Designing a minibinder against WDR24

The surface this binder covers on WDR24, a protein of the GATOR2 complex, is a set of short beta strands and neighbouring loops near the start of the target sequence. It offers backbone hydrogen bonding groups along with a mix of nonpolar and charged side chains. All structures and binding effects described here come from computer modelling, not from experiments.

Target sequence: MAKAATAPTGGGTMFCSLDAPVNAISMCRDGDQVAVAGRNIFKIYGIEENGLTERCNLRCGRKPSLSLSCSDVAWHPLDEALLATAATNGAVVTWNLGKASRNKQEQLYMEHKRTVNRVAFHPAEIALLLSGSQDGFMKCFDLRRKESVCTFSGRRAETQPLPPP

Starting binder, 81 residues: MKWAISRRRGNVTAVGVNESGMIVVFPFSPSDILRLKAASEEEIEEFLDAIDEELKEFGMSAEERREFRRELRRDLDELRR

Predicted structure:
Amino acid sequence: MAKAATAPTGGGTMFCSLDAPVNAISMCRDGDQVAVAGRNIFKIYGIEENGLTERCNLRCGRKPSLSLSCSDVAWHPLDEALLATAATNGAVVTWNLGKASRNKQEQLYMEHKRTVNRVAFHPAEIALLLSGSQDGFMKCFDLRRKESVCTFSGRRAETQPLPPP
Amino acid sequence: MKWAISRRRGNVTAVGVNESGMIVVFPFSPSDILRLKAASEEEIEEFLDAIDEELKEFGMSAEERREFRRELRRDLDELRR
């Protein structure tokens, strides 16, 4: 009562401690889910009035897979079932939460030679996925195809982990 | 420290995670957003101070809280434009 229960956050601030380090997060379009990804974690949490609820554990099987050691994660801006991850082994992986099986992995692109540091979906072109890697290249993938459609040499696209504009 | 902010139907949700795996979620209602849009600079600083105190009580380091404050202030400035 002494603190306004209507503090700036509305009194609904939530906290959760995970058992693993996290390298990246991404929220779905509706803002009611967050993906957390790292070397030993890849999970989806629901943001509910009563707290955070684990909805999916995408690291099925518990054994580390190099394609699951994630540096970055991005949720598709329109399709709430679709996510992409950047892996330390050079993989760019897409995930479809709508699949009935426990394995939600949909596409695997093994074109980068070093750690992929960033992935981002194009904000307007629904089929385009961008990646940046320590191999010195950026790549553009068309999700309808099995390989990249463009490769750019040079510096990595971003030096700050903010979402692309 | 990684942060994500979602804006939907007048609601804003900010989610942060530090390197040790602590997650924090700040749900901002439409009325909270309206207050922040109309707030004076002094009111914004008081809001940021209150957030900082909540993060401190949760156990975030001073460096993590400073980083979050910078990011939140930038997003607030953009919201108020």
């Amino acid at each position: 009562m002494a603190k306004a229960a209507t503090a700036p956050t509305g009194g609904g601030t939530m906290f959760c401690s995970l058992d693993a380090p996290v390298n990246a997060i991404s929220m779905c379009r509706d803002g009611d889910q967050v993906a957390v990804a790292g070397r030993n974690i890849f999970k989806i949490y629901g943001i509910e009035e009563n707290g955070l609820t684990e909805r999916c554990n995408l690291r099925c099987g518990r054994k580390p897979s190099l394609s699951l050691s994630c540096s970055d994660v991005a949720w598709h801006p329109l399709d709430e079932a679709l996510l992409a991850t950047a892996a330390t082994n050079g993989a760019v992986v897409t995930w479809n939460l709508g699949k009935a099986s426990r394995n939600k992995q949909e596409q695997l692109y093994m074109e980068h030679k070093r750690t992929v540091n960033r992935v981002a979906f194009h904000p307007a072109e629904i089929a385009l996925l961008l990646s940046g890697s320590q191999d010195g290249f950026m790549k553009c993938f068309d999700l309808r195809r099995k390989e990249s459609v463009c490769t750019f040499s040079g510096r990595r696209a971003e030096t700050q982990p903010l979402p692309p504009p | 420290m990684k942060w994500a902010i979602s804006r939907r139907r007048g609601n804003v949700t900010a989610v942060g995670v530090n390197e040790s795996g602590m997650i924090v979620v700040f749900p901002f209602s439409p009325s909270d957003i309206l207050r922040l849009k109309a707030a004076s600079e002094e009111e914004i600083e008081e809001f940021l101070d209150a957030i900082d105190e909540e993060l401190k009580e949760f156990g975030m380091s001073a460096e993590e809280r400073r980083e979050f404050r910078r990011e939140l202030r930038r997003d607030l400035d953009e919201l108020r434009r």

The binder's third strand pairs with the target, with backbone hydrogen bonds from its Gly21, Ile23 and Val25 to target Leu18, Cys16 and Met14, respectively. Its first two strands lie over target Ile25 and Met27, and its second helix reaches target Phe15. Each trial changes the best design so far, called the incumbent.

Trial 1 is Val25Arg, in the third strand, where the valine hydrogen bonds to the backbone of target Met14 and rests against Met14 and Leu52. The Val25Arg variant is predicted to engage the target far less strongly than the incumbent. No reliable bound arrangement emerges, so there are no new contacts to read. A long, charged side chain probably cannot be accommodated among these nonpolar neighbours.

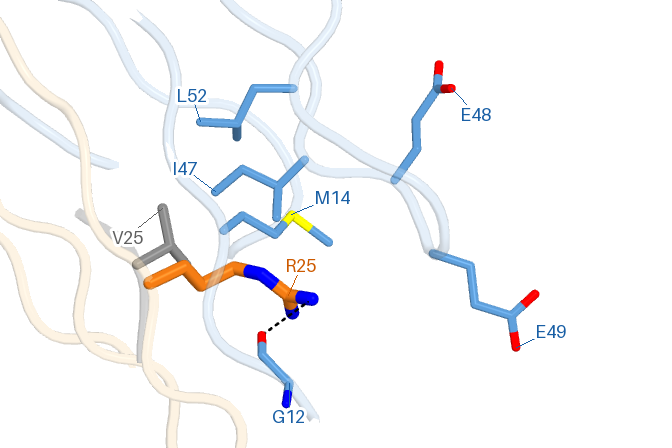
Val25Arg, with the old side chain in gray, the new one in orange and target residues, including Met14, Ile47 and Leu52, in blue. In every panel, a dashed line is a polar contact in that particular model; some don't hold up in repeat predictions, and the text doesn't count them.

Trial 2, Phe58His, changes a second-helix residue that leans on target Phe15. In the model, Phe58His appears to improve binding, and it is carried forward. The histidine still meets Phe15, while binder Lys2 eases away from target Asn23. A smaller, more polar ring may suit this spot, but the contacts do not explain the gain.

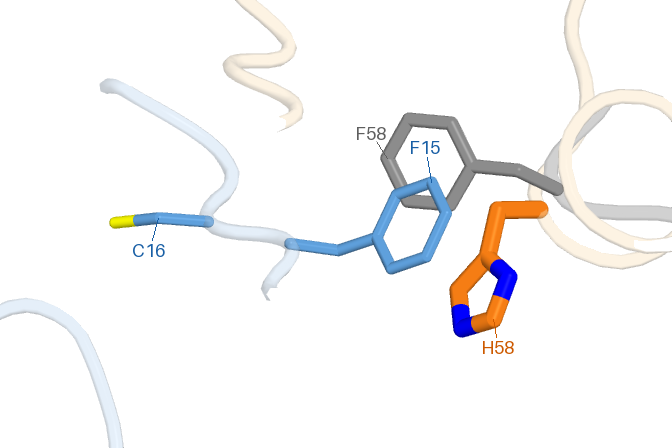
Phe58His beside target Phe15 and Cys16.

Trial 3 is Pro27Leu, at a third-strand proline lying against target Gly12. Pro27Leu leaves the binder's predicted potency about the same, so the proline stays. Leucine has the backbone NH that proline lacks, and it forms a backbone hydrogen bond with Gly12 as well as touching target Met14. Added contacts evidently need not add up to a better design.

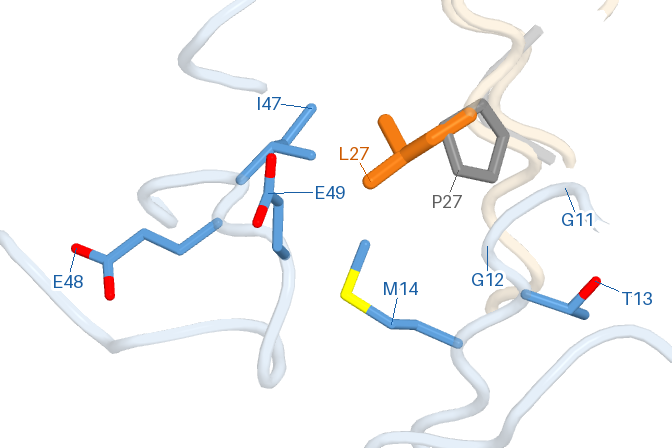
Pro27Leu with target Gly12, Thr13, Met14 and nearby residues.

Trial 4 combines Phe26Tyr/Phe28Ser/Glu43Asp/Leu55Asn. In the third strand, Phe26 touches target Thr13, and in the second helix, Leu55 touches target Phe15; the other two have no lasting target contact. The prediction places this combination far below the incumbent, with no dependable complex. Making Leu55 polar could spoil its fit against Phe15, or losing nonpolar side chains could unsettle the binder's fold, but no single change can be blamed.

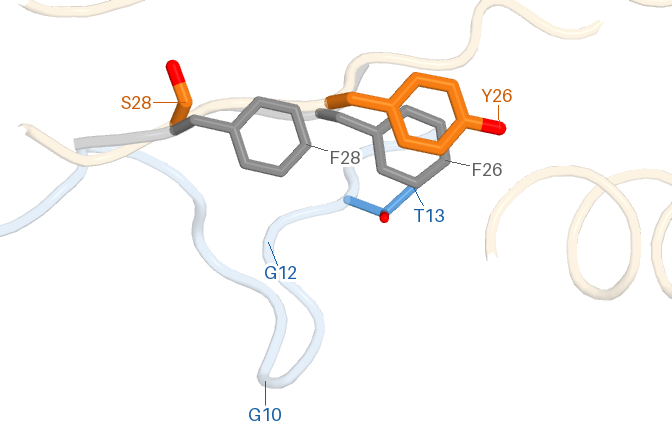
Phe26Tyr and Phe28Ser near target Gly10, Gly12 and Thr13.

Trial 5 is Val15Glu, in the second strand, where the valine sits on target Ile25 and Met27. Carrying Val15Glu, the binder is expected to form a much weaker interaction than the incumbent does. The model cannot place it with any certainty. The likely cost is burying a carboxylate against side chains that cannot make up for its lost water.

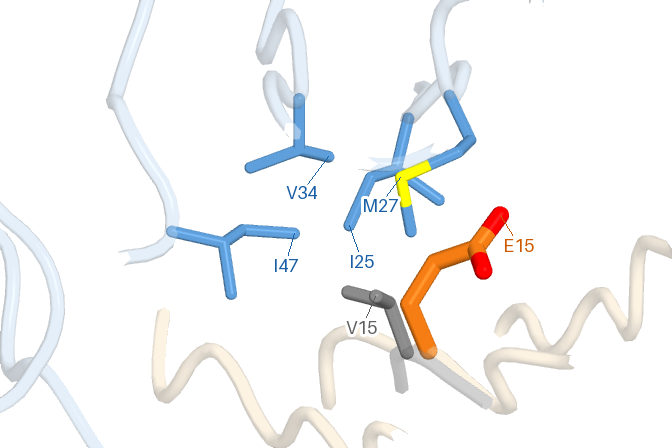
Val15Glu among target Ile25, Met27, Val34 and Ile47.

Trial 6, Val24Leu, lengthens a third-strand side chain that touches target Phe15. This variant is predicted to engage the target less strongly than the incumbent. Leucine keeps the Phe15 contact, and contacts even appear elsewhere, such as binder Val15 with target Val34, so lost packing is not the explanation. Valine branches at its beta carbon and favors strand geometry more than leucine does, which may matter here.

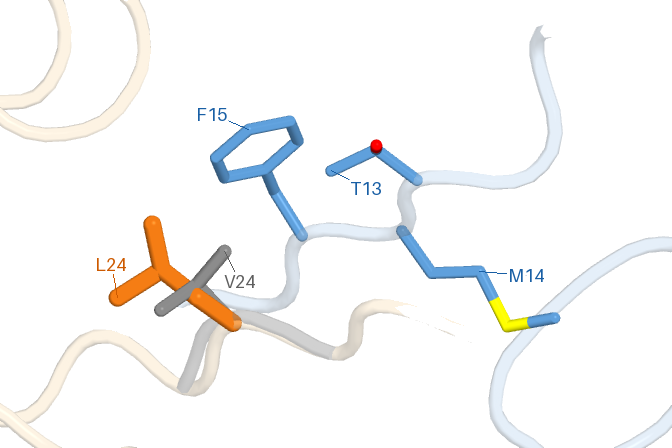
Val24Leu alongside target Thr13, Met14 and Phe15.

Trial 7 is Lys2Leu, in the first strand, where the lysine only grazes target Asn23 and Ile25. Lys2Leu appears to improve computed binding and joins the incumbent. The leucine settles along target Val22, Asn23, Ala24 and Ile25. This stretch is mostly nonpolar, so a compact hydrocarbon side chain probably covers it better than a flexible, charged one.

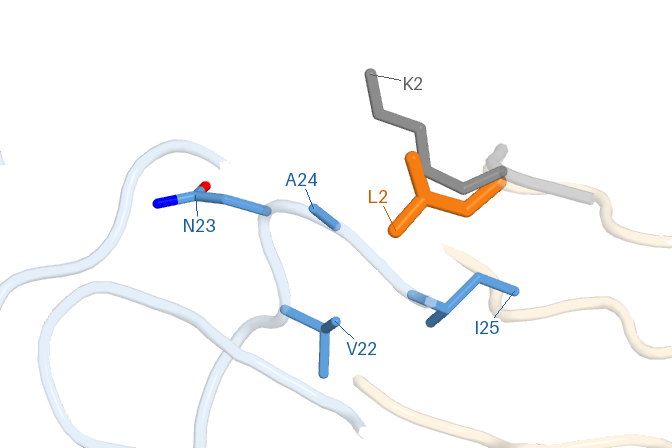
Lys2Leu with target Val22, Asn23, Ala24 and Ile25.

Trial 8, Phe26Met, replaces the third-strand ring that rests on target Thr13. Phe26Met renders the binder less potent in the prediction, and phenylalanine is retained. The methionine hardly reaches Thr13, although binder Pro27 now meets target Met14. A broad, rigid ring seems to cover the threonine better than a thin, flexible chain.

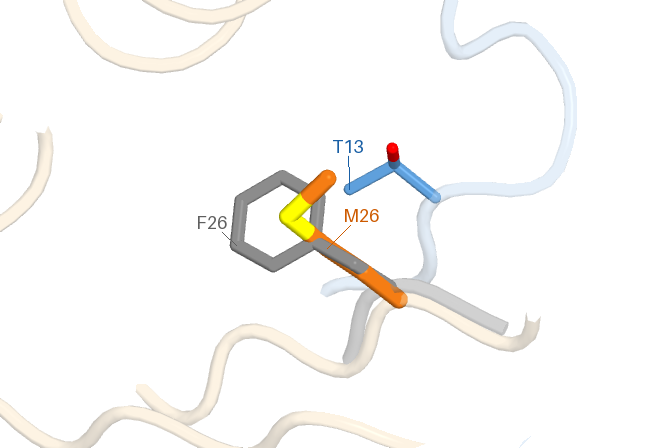
Phe26Met next to target Thr13.

Trial 9 combines Ile5Leu/Gly21Asn/Arg35Tyr/Leu36Pro. First-strand Ile5 brushes target Met27, and Gly21 shares a backbone hydrogen bond with target Leu18. In the first helix, Arg35 skims target Lys3 and Thr6, while Leu36 has no regular partner on the target. Modelling puts this set far below the incumbent. Asn21 keeps the backbone pairing and adds hydrogen bonds to the backbone of target Leu18 and Ala20, but binder Val17 shifts from target Val22 and Ile25 to Leu18, and binder Leu55 leaves target Phe15. A proline disrupting the helix or a side chain crowding position 21 could be responsible; the trial cannot separate them.

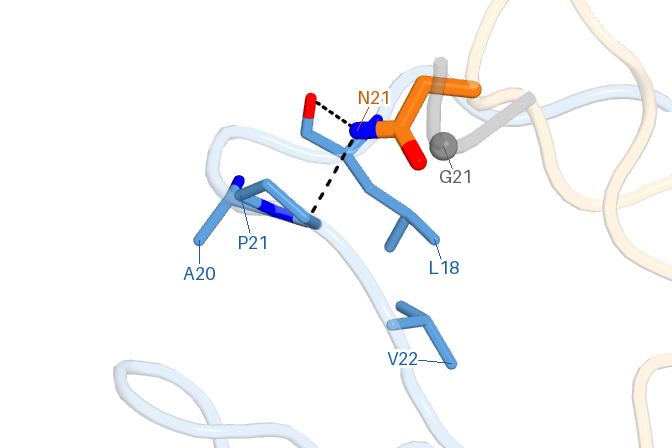
Gly21Asn near target Leu18, Ala20, Pro21 and Val22.

Trial 10 is Ala4Ile/Ala50Ile. First-strand Ala4 sits against target Ile25 and Met27, while second-helix Ala50 makes no sustained target contact. Carrying both changes, the binder forms a stronger predicted interaction than the incumbent, and both are kept. Ile4 spans target Ile25, Ser26 and Met27, Ile50 remains off the interface, and binder Glu54 picks up target Gly10. Fuller packing at position 4 is the plausible reason, though this trial alone cannot assign the credit.

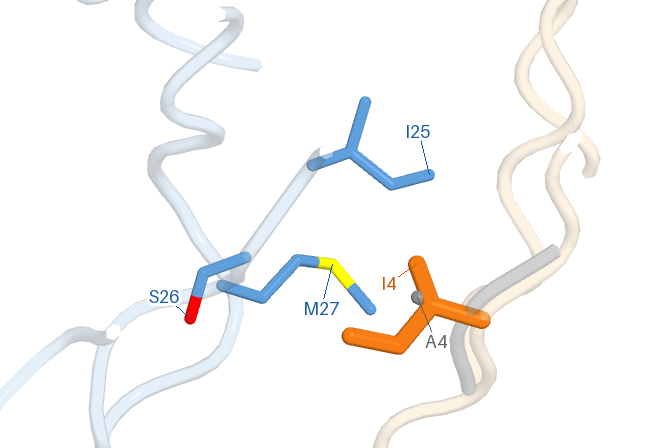
Ala4Ile against target Ile25, Ser26 and Met27.

Trial 11 is Thr13Leu/Val24Ile. The binder's Thr13, in the second strand, lightly touches target Met27, Gly31 and Ile47, and its Val24 lies on target Phe15. The variant is predicted to engage the target far less strongly than the incumbent. Leu13 rests on target Ile47 and Ile24 keeps Phe15, but binder Arg8 loses its salt bridge to target Asp30, and binder Met22 comes off target Cys16. The extra bulk may push the binder's sheet out of position, with either change or both at fault.

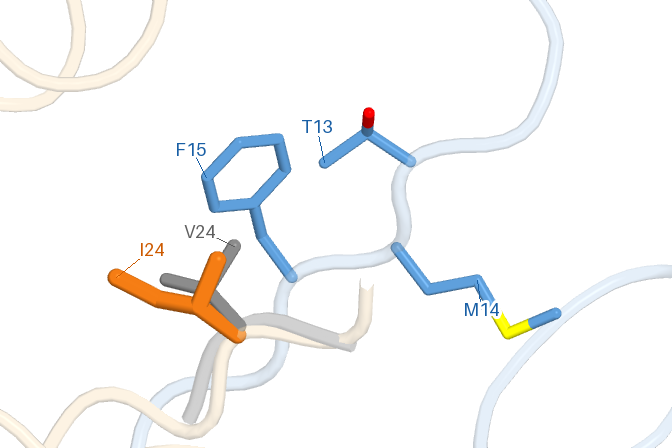
Val24Ile beside target Thr13, Met14 and Phe15.

Trial 12, Ile4Ala, trims the side chain covering target Ile25, Ser26 and Met27 while leaving binder Ile50 in place. Ile4Ala appears to impair modelled binding severely, so isoleucine stays. Alanine still reaches Ile25 and Met27 but loses Ser26, and binder Met22 and Glu54 let go of target Cys16 and Gly10, respectively. This isolates position 4 and suggests that its larger, strand-favoring side chain drives the gain in trial 10.

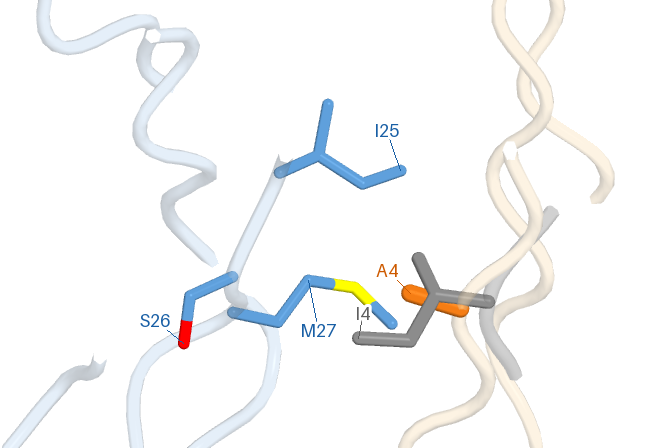
Ile4Ala with target Ile25, Ser26 and Met27.

Trial 13 is Val15Ala/Gly21Ser. In the incumbent, Val15 contacts target Met27 and Gly21 pairs with the backbone of target Leu18. Together the changes render the binder much less potent by prediction. Ala15 only skims target Ile25, Met27 and Val34. Ser21 keeps the pairing and adds a hydrogen bond to the backbone of target Ala20, but binder Met22 and Ile23 lose their packing against target Cys16. An underfilled space at position 15, a disturbed third strand, or both could account for the drop.

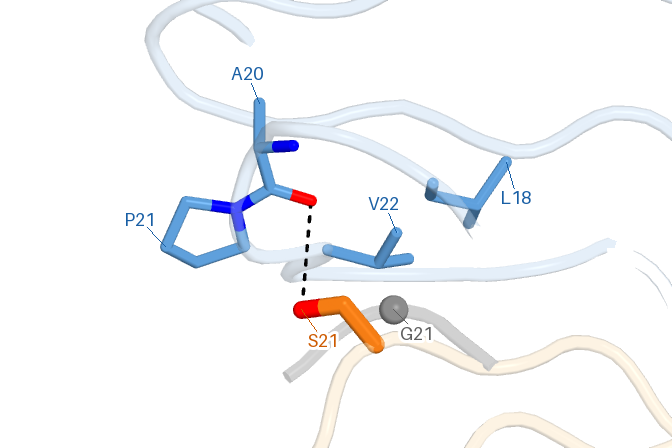
Gly21Ser near target Leu18, Ala20, Pro21 and Val22.

Trial 14 combines Glu19Asp/Glu43Asp/Glu46Arg/Phe47Tyr. Glu19, in a binder loop, just reaches target Pro21. In the second helix, Glu43 grazes target Ala5 and Thr6, Glu46 touches target Met1, and Phe47 lies on target Pro8 and Thr9. The prediction places this combination above the incumbent, and all four changes are adopted. Both aspartates remain marginal contacts, Arg46 has no stable target partner, and Tyr47 keeps only Pro8. These contacts do not explain the gain, and no one change can be credited.

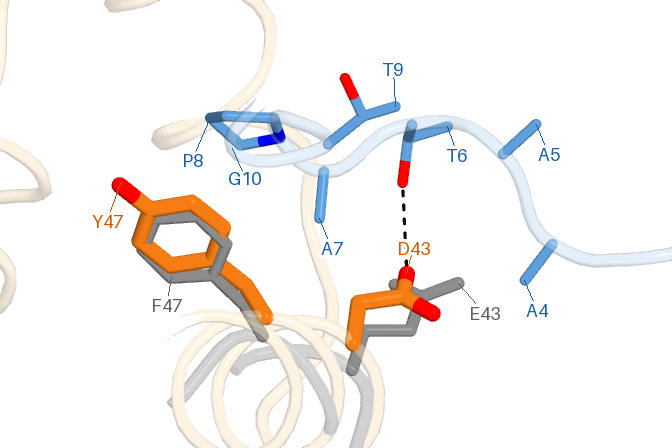
Phe47Tyr and Glu43Asp beside the target stretch from Ala4 to Gly10.

Trial 15 is Arg35Tyr/His58Phe. Binder Arg35 now rests on target Thr6, and His58 on target Phe15. Carrying this pair, the binder is expected to interact more weakly than the incumbent, so neither change is kept. Tyr35 spreads over target Thr6, Ala7 and Pro8, and Phe58 still meets Phe15, but binder Met22, Ile23 and Val24 lose target Ser17, Tyr45 and Phe15, respectively. New loop contacts may not repay looser packing along the third strand. The result agrees with the preference for histidine in trial 2, though the tyrosine's own effect is unknown.

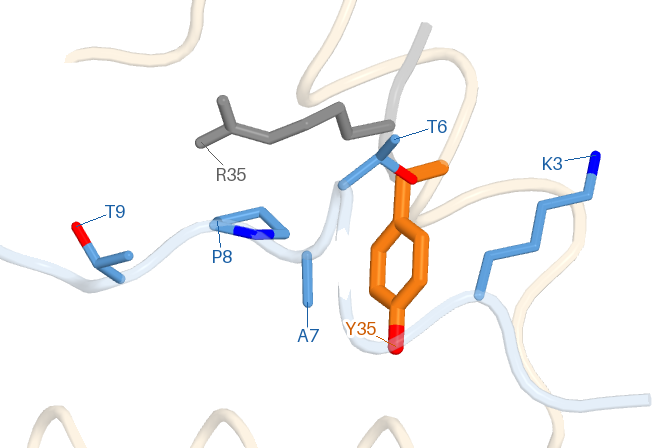
Arg35Tyr with target Lys3, Thr6, Ala7, Pro8 and Thr9.

The best design overall is the one from trial 14, carrying Lys2Leu/Ala4Ile/Glu19Asp/Glu43Asp/Glu46Arg/Phe47Tyr/Ala50Ile/Phe58His. Its predicted binding is far better than that of the starting design, and its interface is modelled with confidence.

Final binder: MLWIISRRRGNVTAVGVNDSGMIVVFPFSPSDILRLKAASEEDIERYLDIIDEELKEHGMSAEERREFRRELRRDLDELRR

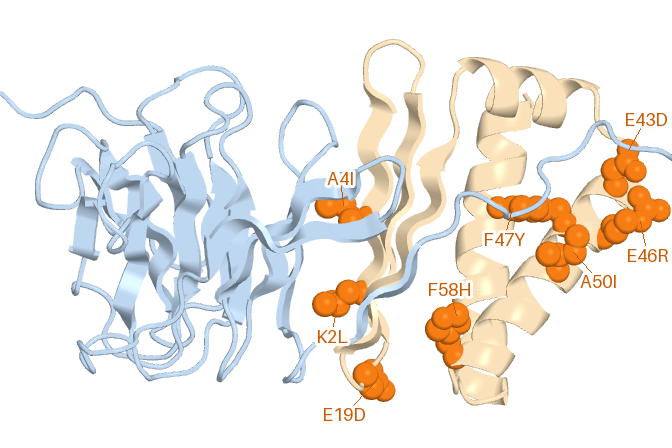
The whole final complex, with the target in pale blue, the binder in pale orange and the side chains that differ from the start as orange spheres.

For this target, the predictions favor a binder that pairs a strand with the backbone of target Met14 to Leu18 and covers target Val22 to Met27 with nonpolar side chains. On the binder, that cover comes from leucine at position 2, isoleucine at 4 and valines at 15 and 17. The pairing strand does best with Val24, Val25 and the ring of Phe26, alongside Met22 and Ile23, which are untested. Gly21 is the cautious choice, although its replacements appear only in combinations. Histidine is preferred to phenylalanine at binder position 58, and the best design retains binder Leu55 against target Phe15 and the salt bridge from binder Arg8 to target Asp30.

The predictions argue against putting charge at binder positions 15 or 25, shrinking position 4 and enlarging position 24. They also caution against judging a change by the contacts it adds, since variants that gain contacts at the edges while loosening the central strands fare worse in the model.